# Designing a minibinder against a bacterial 4,5-dioxygenase

A phenylalanine on a surface helix was the landmark of our site on the target, a 4,5-dioxygenase from Pseudomonadota. An isoleucine and a row of arginines shared its helix, and loops carrying aspartates, asparagines and prolines lay alongside. Facing it was a helical minibinder of 89 residues. Every structure and outcome here was predicted by computer, and none was measured at the bench.

The target sequence: MTSYKINEVINYHAHIYFDDFITRRLARELRSNLNNNFNIKLGGWKNNPVGPHTKPMYMVVFGSKLFPNLVPWLMLNRNGLSILIHPQTNDEMLDHTEHCIWMGKALYLDTEKLN

The starting binder: SKSELERILTSYSTAGDGPKATIDVGVALVKWLEKNQDKSASEEDKELVAKHKPIVEEAKKTGKGDEDELDKIVMELIDIAIKVEKANQ

Here is the predicted structure of the unmutated complex.
């Protein structure tokens, strides 16, 4: 039986998805609020699908110490947007499949792009 | 039972290269605001719409524009349109 140690996970990713101008506006507002309230790293705003992501999105990188504050804050403040949260490990397939959380509607991921 | 404004904001794809969706939404928003803002928008918001109109219309004619500037303009137009729609309810 394999047991993973959580203290070896230093960073997590949150991916915030949008697709129309209502959700794009909400995603920009959320991005500004995230940047203003938390010590995080923002990835670029991706209007085209990249990697396994099948909708436009941006990425948030945050440290494990922030998880107990940031994740509940996102639950309350995501404004209906779909969010994928996963650990950052050496196994991107597990990160995006077995080890991830979806907030809101879970989206299709093109996991063939993770090979 | 989507409002006309909601239909405008949901009918254009944000996925893709270049500014086409942003331009098309901007043109639709200006037209909607000119139809709907007279009694409900502040004079300052009406002046912003008038300032942004020629920029969006030029971008439509050419198919080109500074994507960051156009995105900022469209977000401001959306903010105004939401205020107008709420005031008209």

In the starting model, the binder surrounded that phenylalanine, target F21, with L9 from helix 1, Y12 from the following loop, A21 and V25 from helix 2, and V74, M75 and I78 from helix 4. The binder's loop also hydrogen-bonded to target D19 and N48. On helix 4, binder D71 formed salt bridges with target R24 and R28, and binder D79 paired with target R25. A script chose the swaps, and each round was compared with the working design, the best one up to that point.

1. The first swap, A21L in binder helix 2, sent computed binding sharply down. The alanine had rested its methyl group against target F21, whereas the leucine variant could not be placed reliably on the target. The likely reading was that a larger side chain took up room the ring needed. The starting sequence remained the working design.

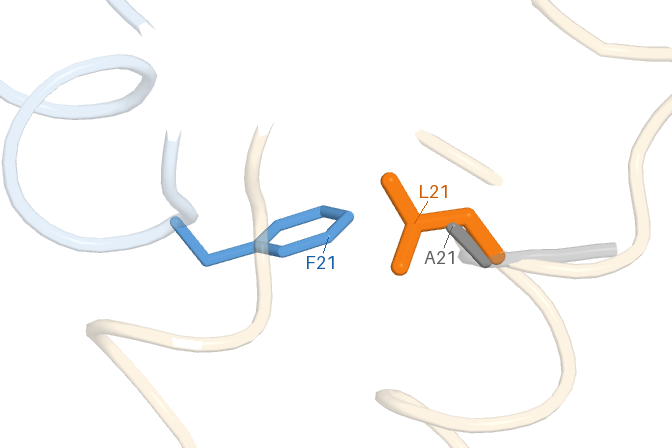
Binder A21L, overlaid on the earlier pose beside target F21, with the old side chain in gray, the new one in orange and the target in blue. The close-ups each come from a single predicted structure, whose polar contacts are dashed; a bond that most other predictions lack is treated as absent in the text.

2. T14V, in the binder's loop, was expected to enhance affinity. Threonine had lain against target D20, F21 and R24 and hydrogen-bonded to the backbone of target D19. Valine gave up the side-chain hydrogen bond, kept the one between backbones, and extended the packing to target F18, D19 and P56. Replacing a hydroxyl with a methyl at nearly constant size apparently suited this partly nonpolar recess. Elsewhere, binder D71 lost its bridge to target R28, and binder M75 drew away from target F21 and R24. V14 was carried forward.

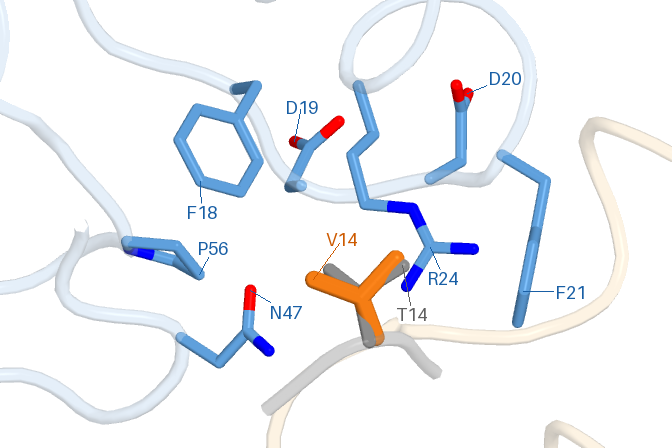
Binder T14V among target F18, D19, D20, F21, R24 and P56.

3. With S13D, one position earlier in the loop, computed binding fell steeply. Serine had only grazed target D19 and F21, and aspartate left no dependable model of the complex. A negative charge so near target D19 and D20 may have been repelled, so even a lightly engaged position could be a poor home for an acid.

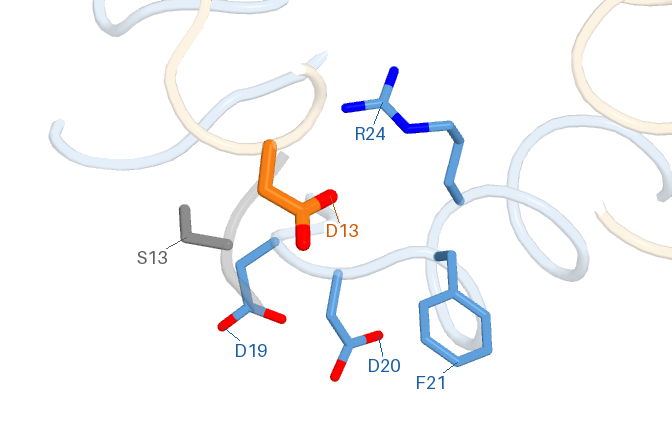
Binder S13D with target D19, D20, F21 and R24.

4. E6Q in helix 1 and V14F in the loop came together, and were expected to reduce affinity greatly. Binder E6 had just brushed target I22, while V14 had been nestled among target F18, F21, R24, P56 and their neighbors. No convincing complex emerged. A phenyl ring could well have overfilled the valine's recess, but this round could not divide the blame between the swaps.

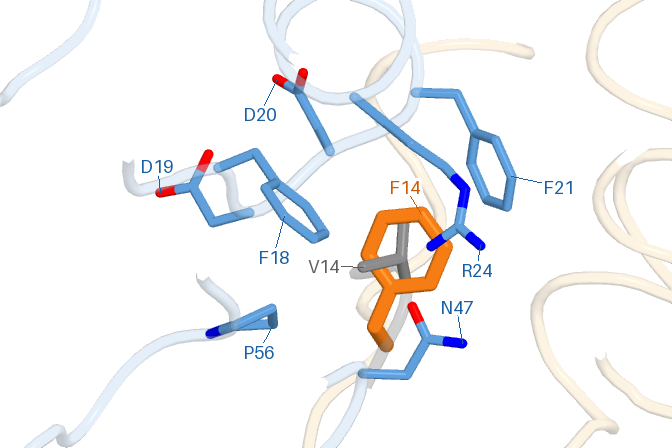
Binder V14F amid target F18, D19, F21, R24 and P56.

5. A21D, back in helix 2, lowered computed binding by a wide margin. In the working design the alanine made only glancing contact with target F21, and with aspartate the binder found no settled position. Burying a carboxylate beside an aromatic ring, away from water and without a charged partner, was probably costly.

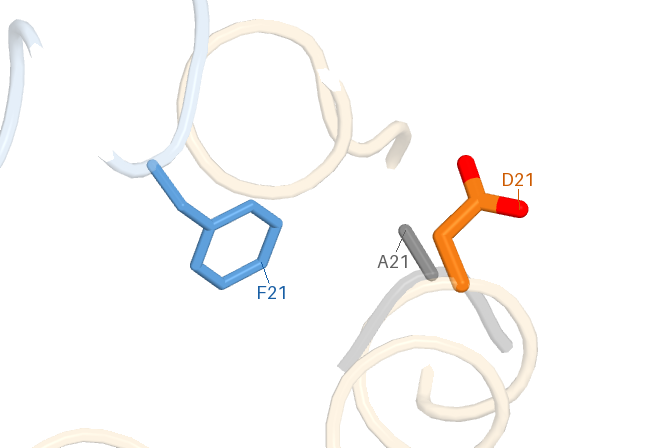
Binder A21D, superimposed on the earlier pose next to target F21.

6. Pairing S13E with A21I also brought a large drop in computed binding. The original binder residues had both skimmed target F21, with S13 near target D19 as well, and the variant's placement was too uncertain to interpret. Either earlier explanation might have applied, an acid near the target's aspartates or too much bulk beside its ring, but neither swap was tested alone.

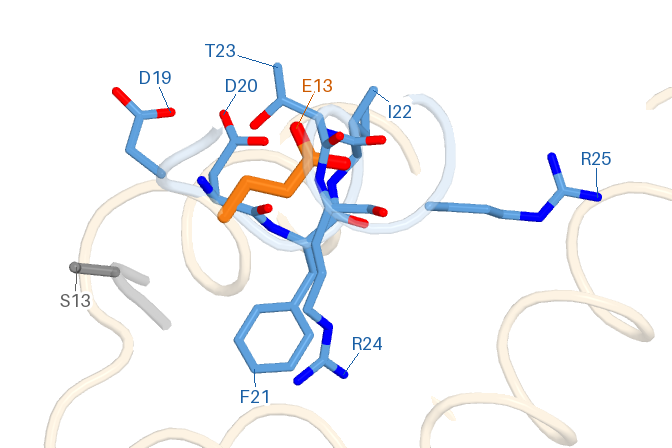
Binder S13E, laid over the earlier pose along target residues D19 through R25.

7. A21Y was expected to reduce affinity severely. Aromatic rings often pack well together, yet exchanging alanine's light touch on target F21 for a tyrosine gave no credible bound arrangement. Leucine, aspartate and tyrosine had now each fared badly as single swaps here. Their chemistry differed, but all were larger than alanine, which suggested that space was the common limit.

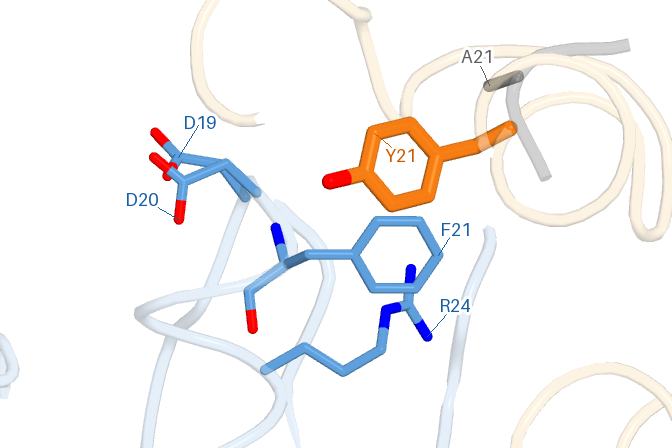
Binder A21Y near target D19, D20, F21 and R24.

8. In helix 4, M75V drove computed binding far down. Methionine had lain along target R28, and the valine variant had no well-defined place on the target. An arginine offers a hydrocarbon stem as well as a charged tip, and flexible methionine may have reached it where valine could not. Valine's branching near the backbone, which helices tend to disfavor, may also have mattered.

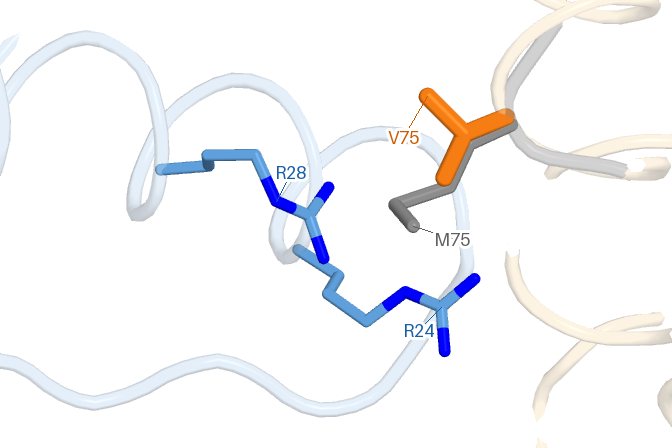
Binder M75V, overlaid on the earlier pose with target R24 and R28.

9. Computed binding dropped heavily with E6A in helix 1. The glutamate had made only marginal contact with target I22, yet without it the complex could no longer be modelled with confidence. The contacts did not explain this result. The working design still differed from the start only by T14V.

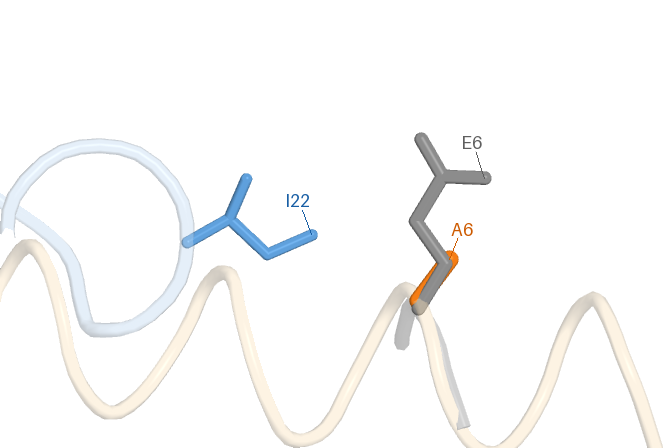
Binder E6A, superimposed on the earlier pose near target I22.

10. Y12R in the loop and G18L in helix 2 were made together, and computed binding went up. Tyrosine had leaned on target F21, whereas arginine only skirted target D19, D20 and F21. Glycine had lacked any lasting contact, but leucine reached both target F21 and N47. Binder V14 also picked up target N47 and binder A15 met target P56, while binder V74 lost touch with target F21. The leucine's added nonpolar surface was a plausible contributor, though neither swap could be credited separately. Both joined the working design.

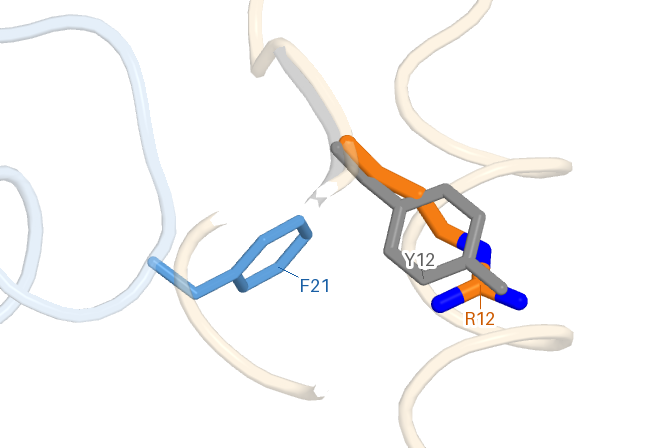
Binder Y12R beside target F21.

11. The combination of G16N in the loop and D71T in helix 4 was expected to reduce affinity substantially. The glycine's backbone had hydrogen-bonded to target N48, and in this working design the aspartate bridged to both target R24 and R28. The variant yielded no trustworthy complex. Threonine removed the charge that complemented those arginines, and asparagine may have distorted a turn suited to glycine, so either could have been responsible.

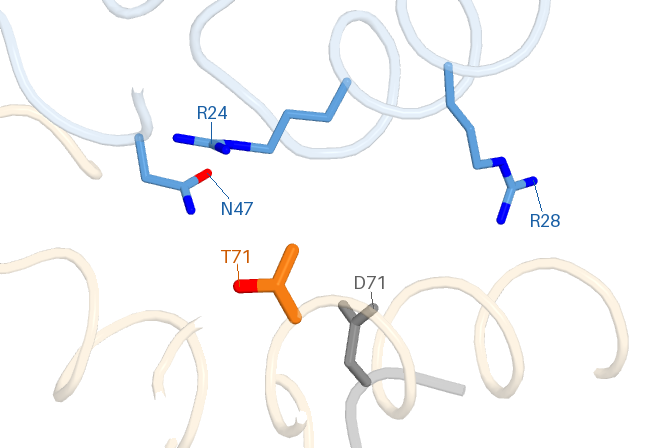
Binder D71T with target R24, R28 and N47.

12. I82W, farther along helix 4, took computed binding down, though less drastically. Isoleucine had sat against target R25, while tryptophan settled on target I22 instead, and binder V14 lost its contact with target N47. The larger side chain thus changed partners, and the new packing seemingly did not repay what was given up. I82 stayed.

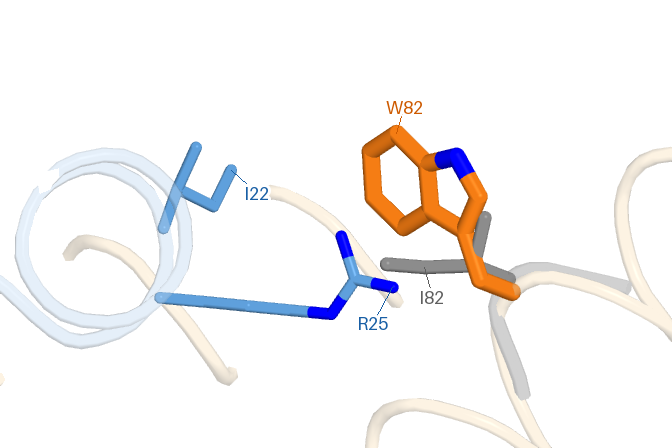
Binder I82W with target I22 and R25.

13. When L9N in helix 1 was combined with L18W in helix 2, computed binding plunged. Binder L9 had covered target F21 and I22 and shared a backbone hydrogen bond with F21, while binder L18 had touched target F21 and N47. No reliable binding mode remained. Polar asparagine may have spoiled a greasy contact, or tryptophan may have crowded the ring, and the round could not distinguish these possibilities.

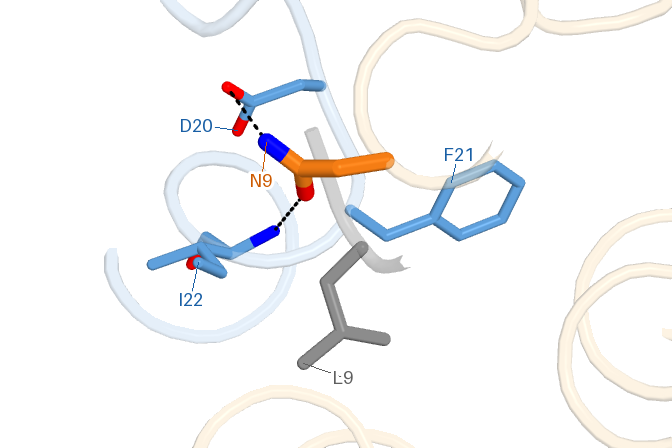
Binder L9N alongside target D20, F21 and I22.

14. V14L, in the loop, was expected to reduce affinity by a large amount. Leucine kept the backbone hydrogen bond to target D19 and the packing against target F18, D19, D20 and R24. It reached target F21 but let go of target N47 and P56. Its neighbors suffered too: binder A15 left target P56, binder G16 lost its hydrogen bond to target N48, and binder L18 came off target F21. One extra carbon appeared to have levered the loop out of its seat, a reading consistent with the earlier round containing V14F.

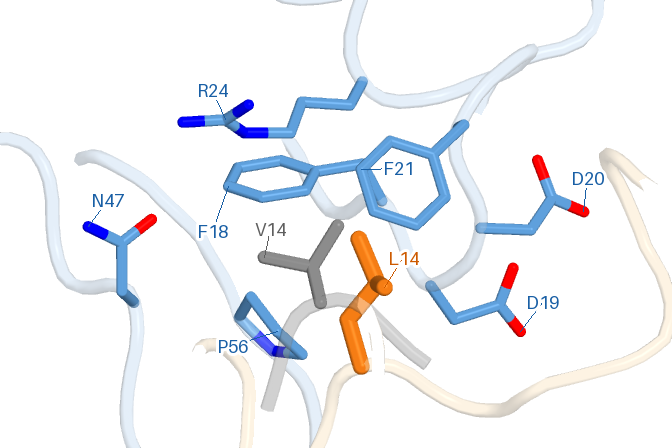
Binder V14L among target F18, D19, F21, R24, N47 and P56.

15. Computed binding went down steeply with V25I in helix 2. Valine had pressed directly against target F21, and with isoleucine the model could not settle on a complex. Both side chains were nonpolar and similarly branched, so the added carbon probably met a lack of space, much as at binder position 21, one helical turn away.

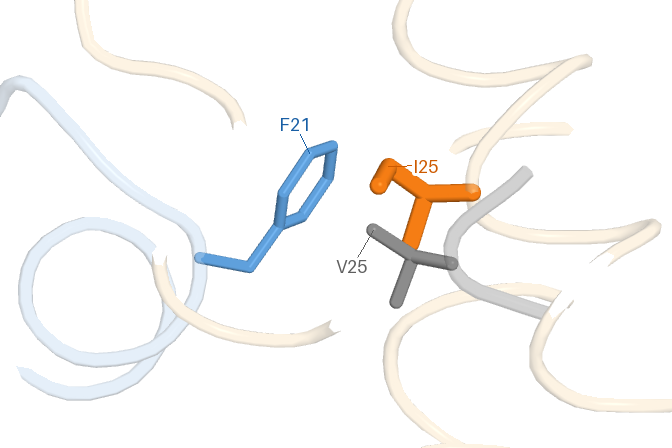
Binder V25I next to target F21.

16. T22L, also in helix 2, was expected to enhance affinity. Threonine had scarcely reached target F21, but leucine packed against the ring, and binder V74 regained its own contact with it. Binder V14 gave up packing with target D19, D20 and N47 while retaining its backbone hydrogen bond. Here a longer, nonpolar side chain seemed to fill a real gap beside the ring, and the swap was kept.

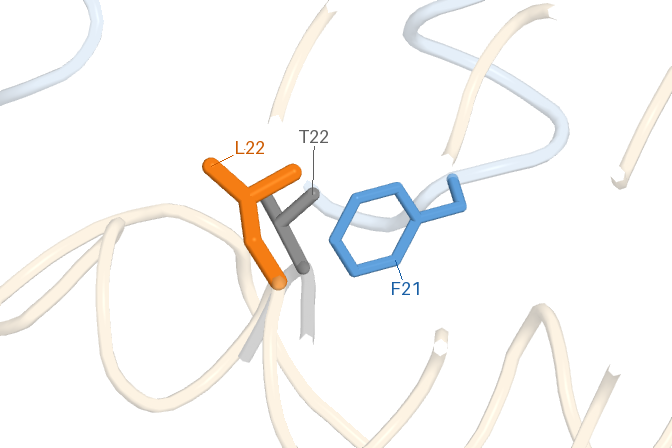
Binder T22L beside target F21.

The best design overall came from round 16 and carried Y12R, T14V, G18L and T22L. Its computed binding was far above that of the starting design, and its interface was predicted with confidence.

The final binder: SKSELERILTSRSVAGDLPKALIDVGVALVKWLEKNQDKSASEEDKELVAKHKPIVEEAKKTGKGDEDELDKIVMELIDIAIKVEKANQ

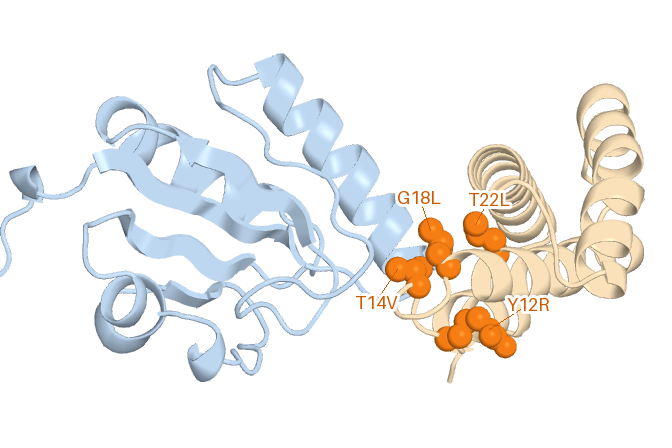
The whole final complex, with the target in pale blue, the binder in pale orange and the side chains that differ from the start as orange spheres.

So what did this target want from a binder? The predictions favored a closely fitted nonpolar pocket around target F21, built from binder L9, A21, L22, V25, V74 and I78. Size mattered position by position, with alanine preferred at 21, valine at 25 and the longer leucine at 22. In the binder's loop they favored a compact valine at 14, tucked against target F18, R24 and P56, along with backbone hydrogen bonds from binder V14 to target D19 and from binder G16 to target N48. Binder R12 and L18 were favored as a pair, with L18 ending up against target N47.

Along the target's arginines, the favored design kept acids at binder 71 and 79, opposite target R24 and R25, with binder M75 and I82 lying against target R28 and R25. D79 was never varied, and D71 never alone, so their roles rested mainly on the modelled contacts. The predictions argued against extra bulk at binder positions 14, 21, 25 and 82, an acid at 13, valine at 75 and, for reasons the contacts left open, alanine in place of binder E6.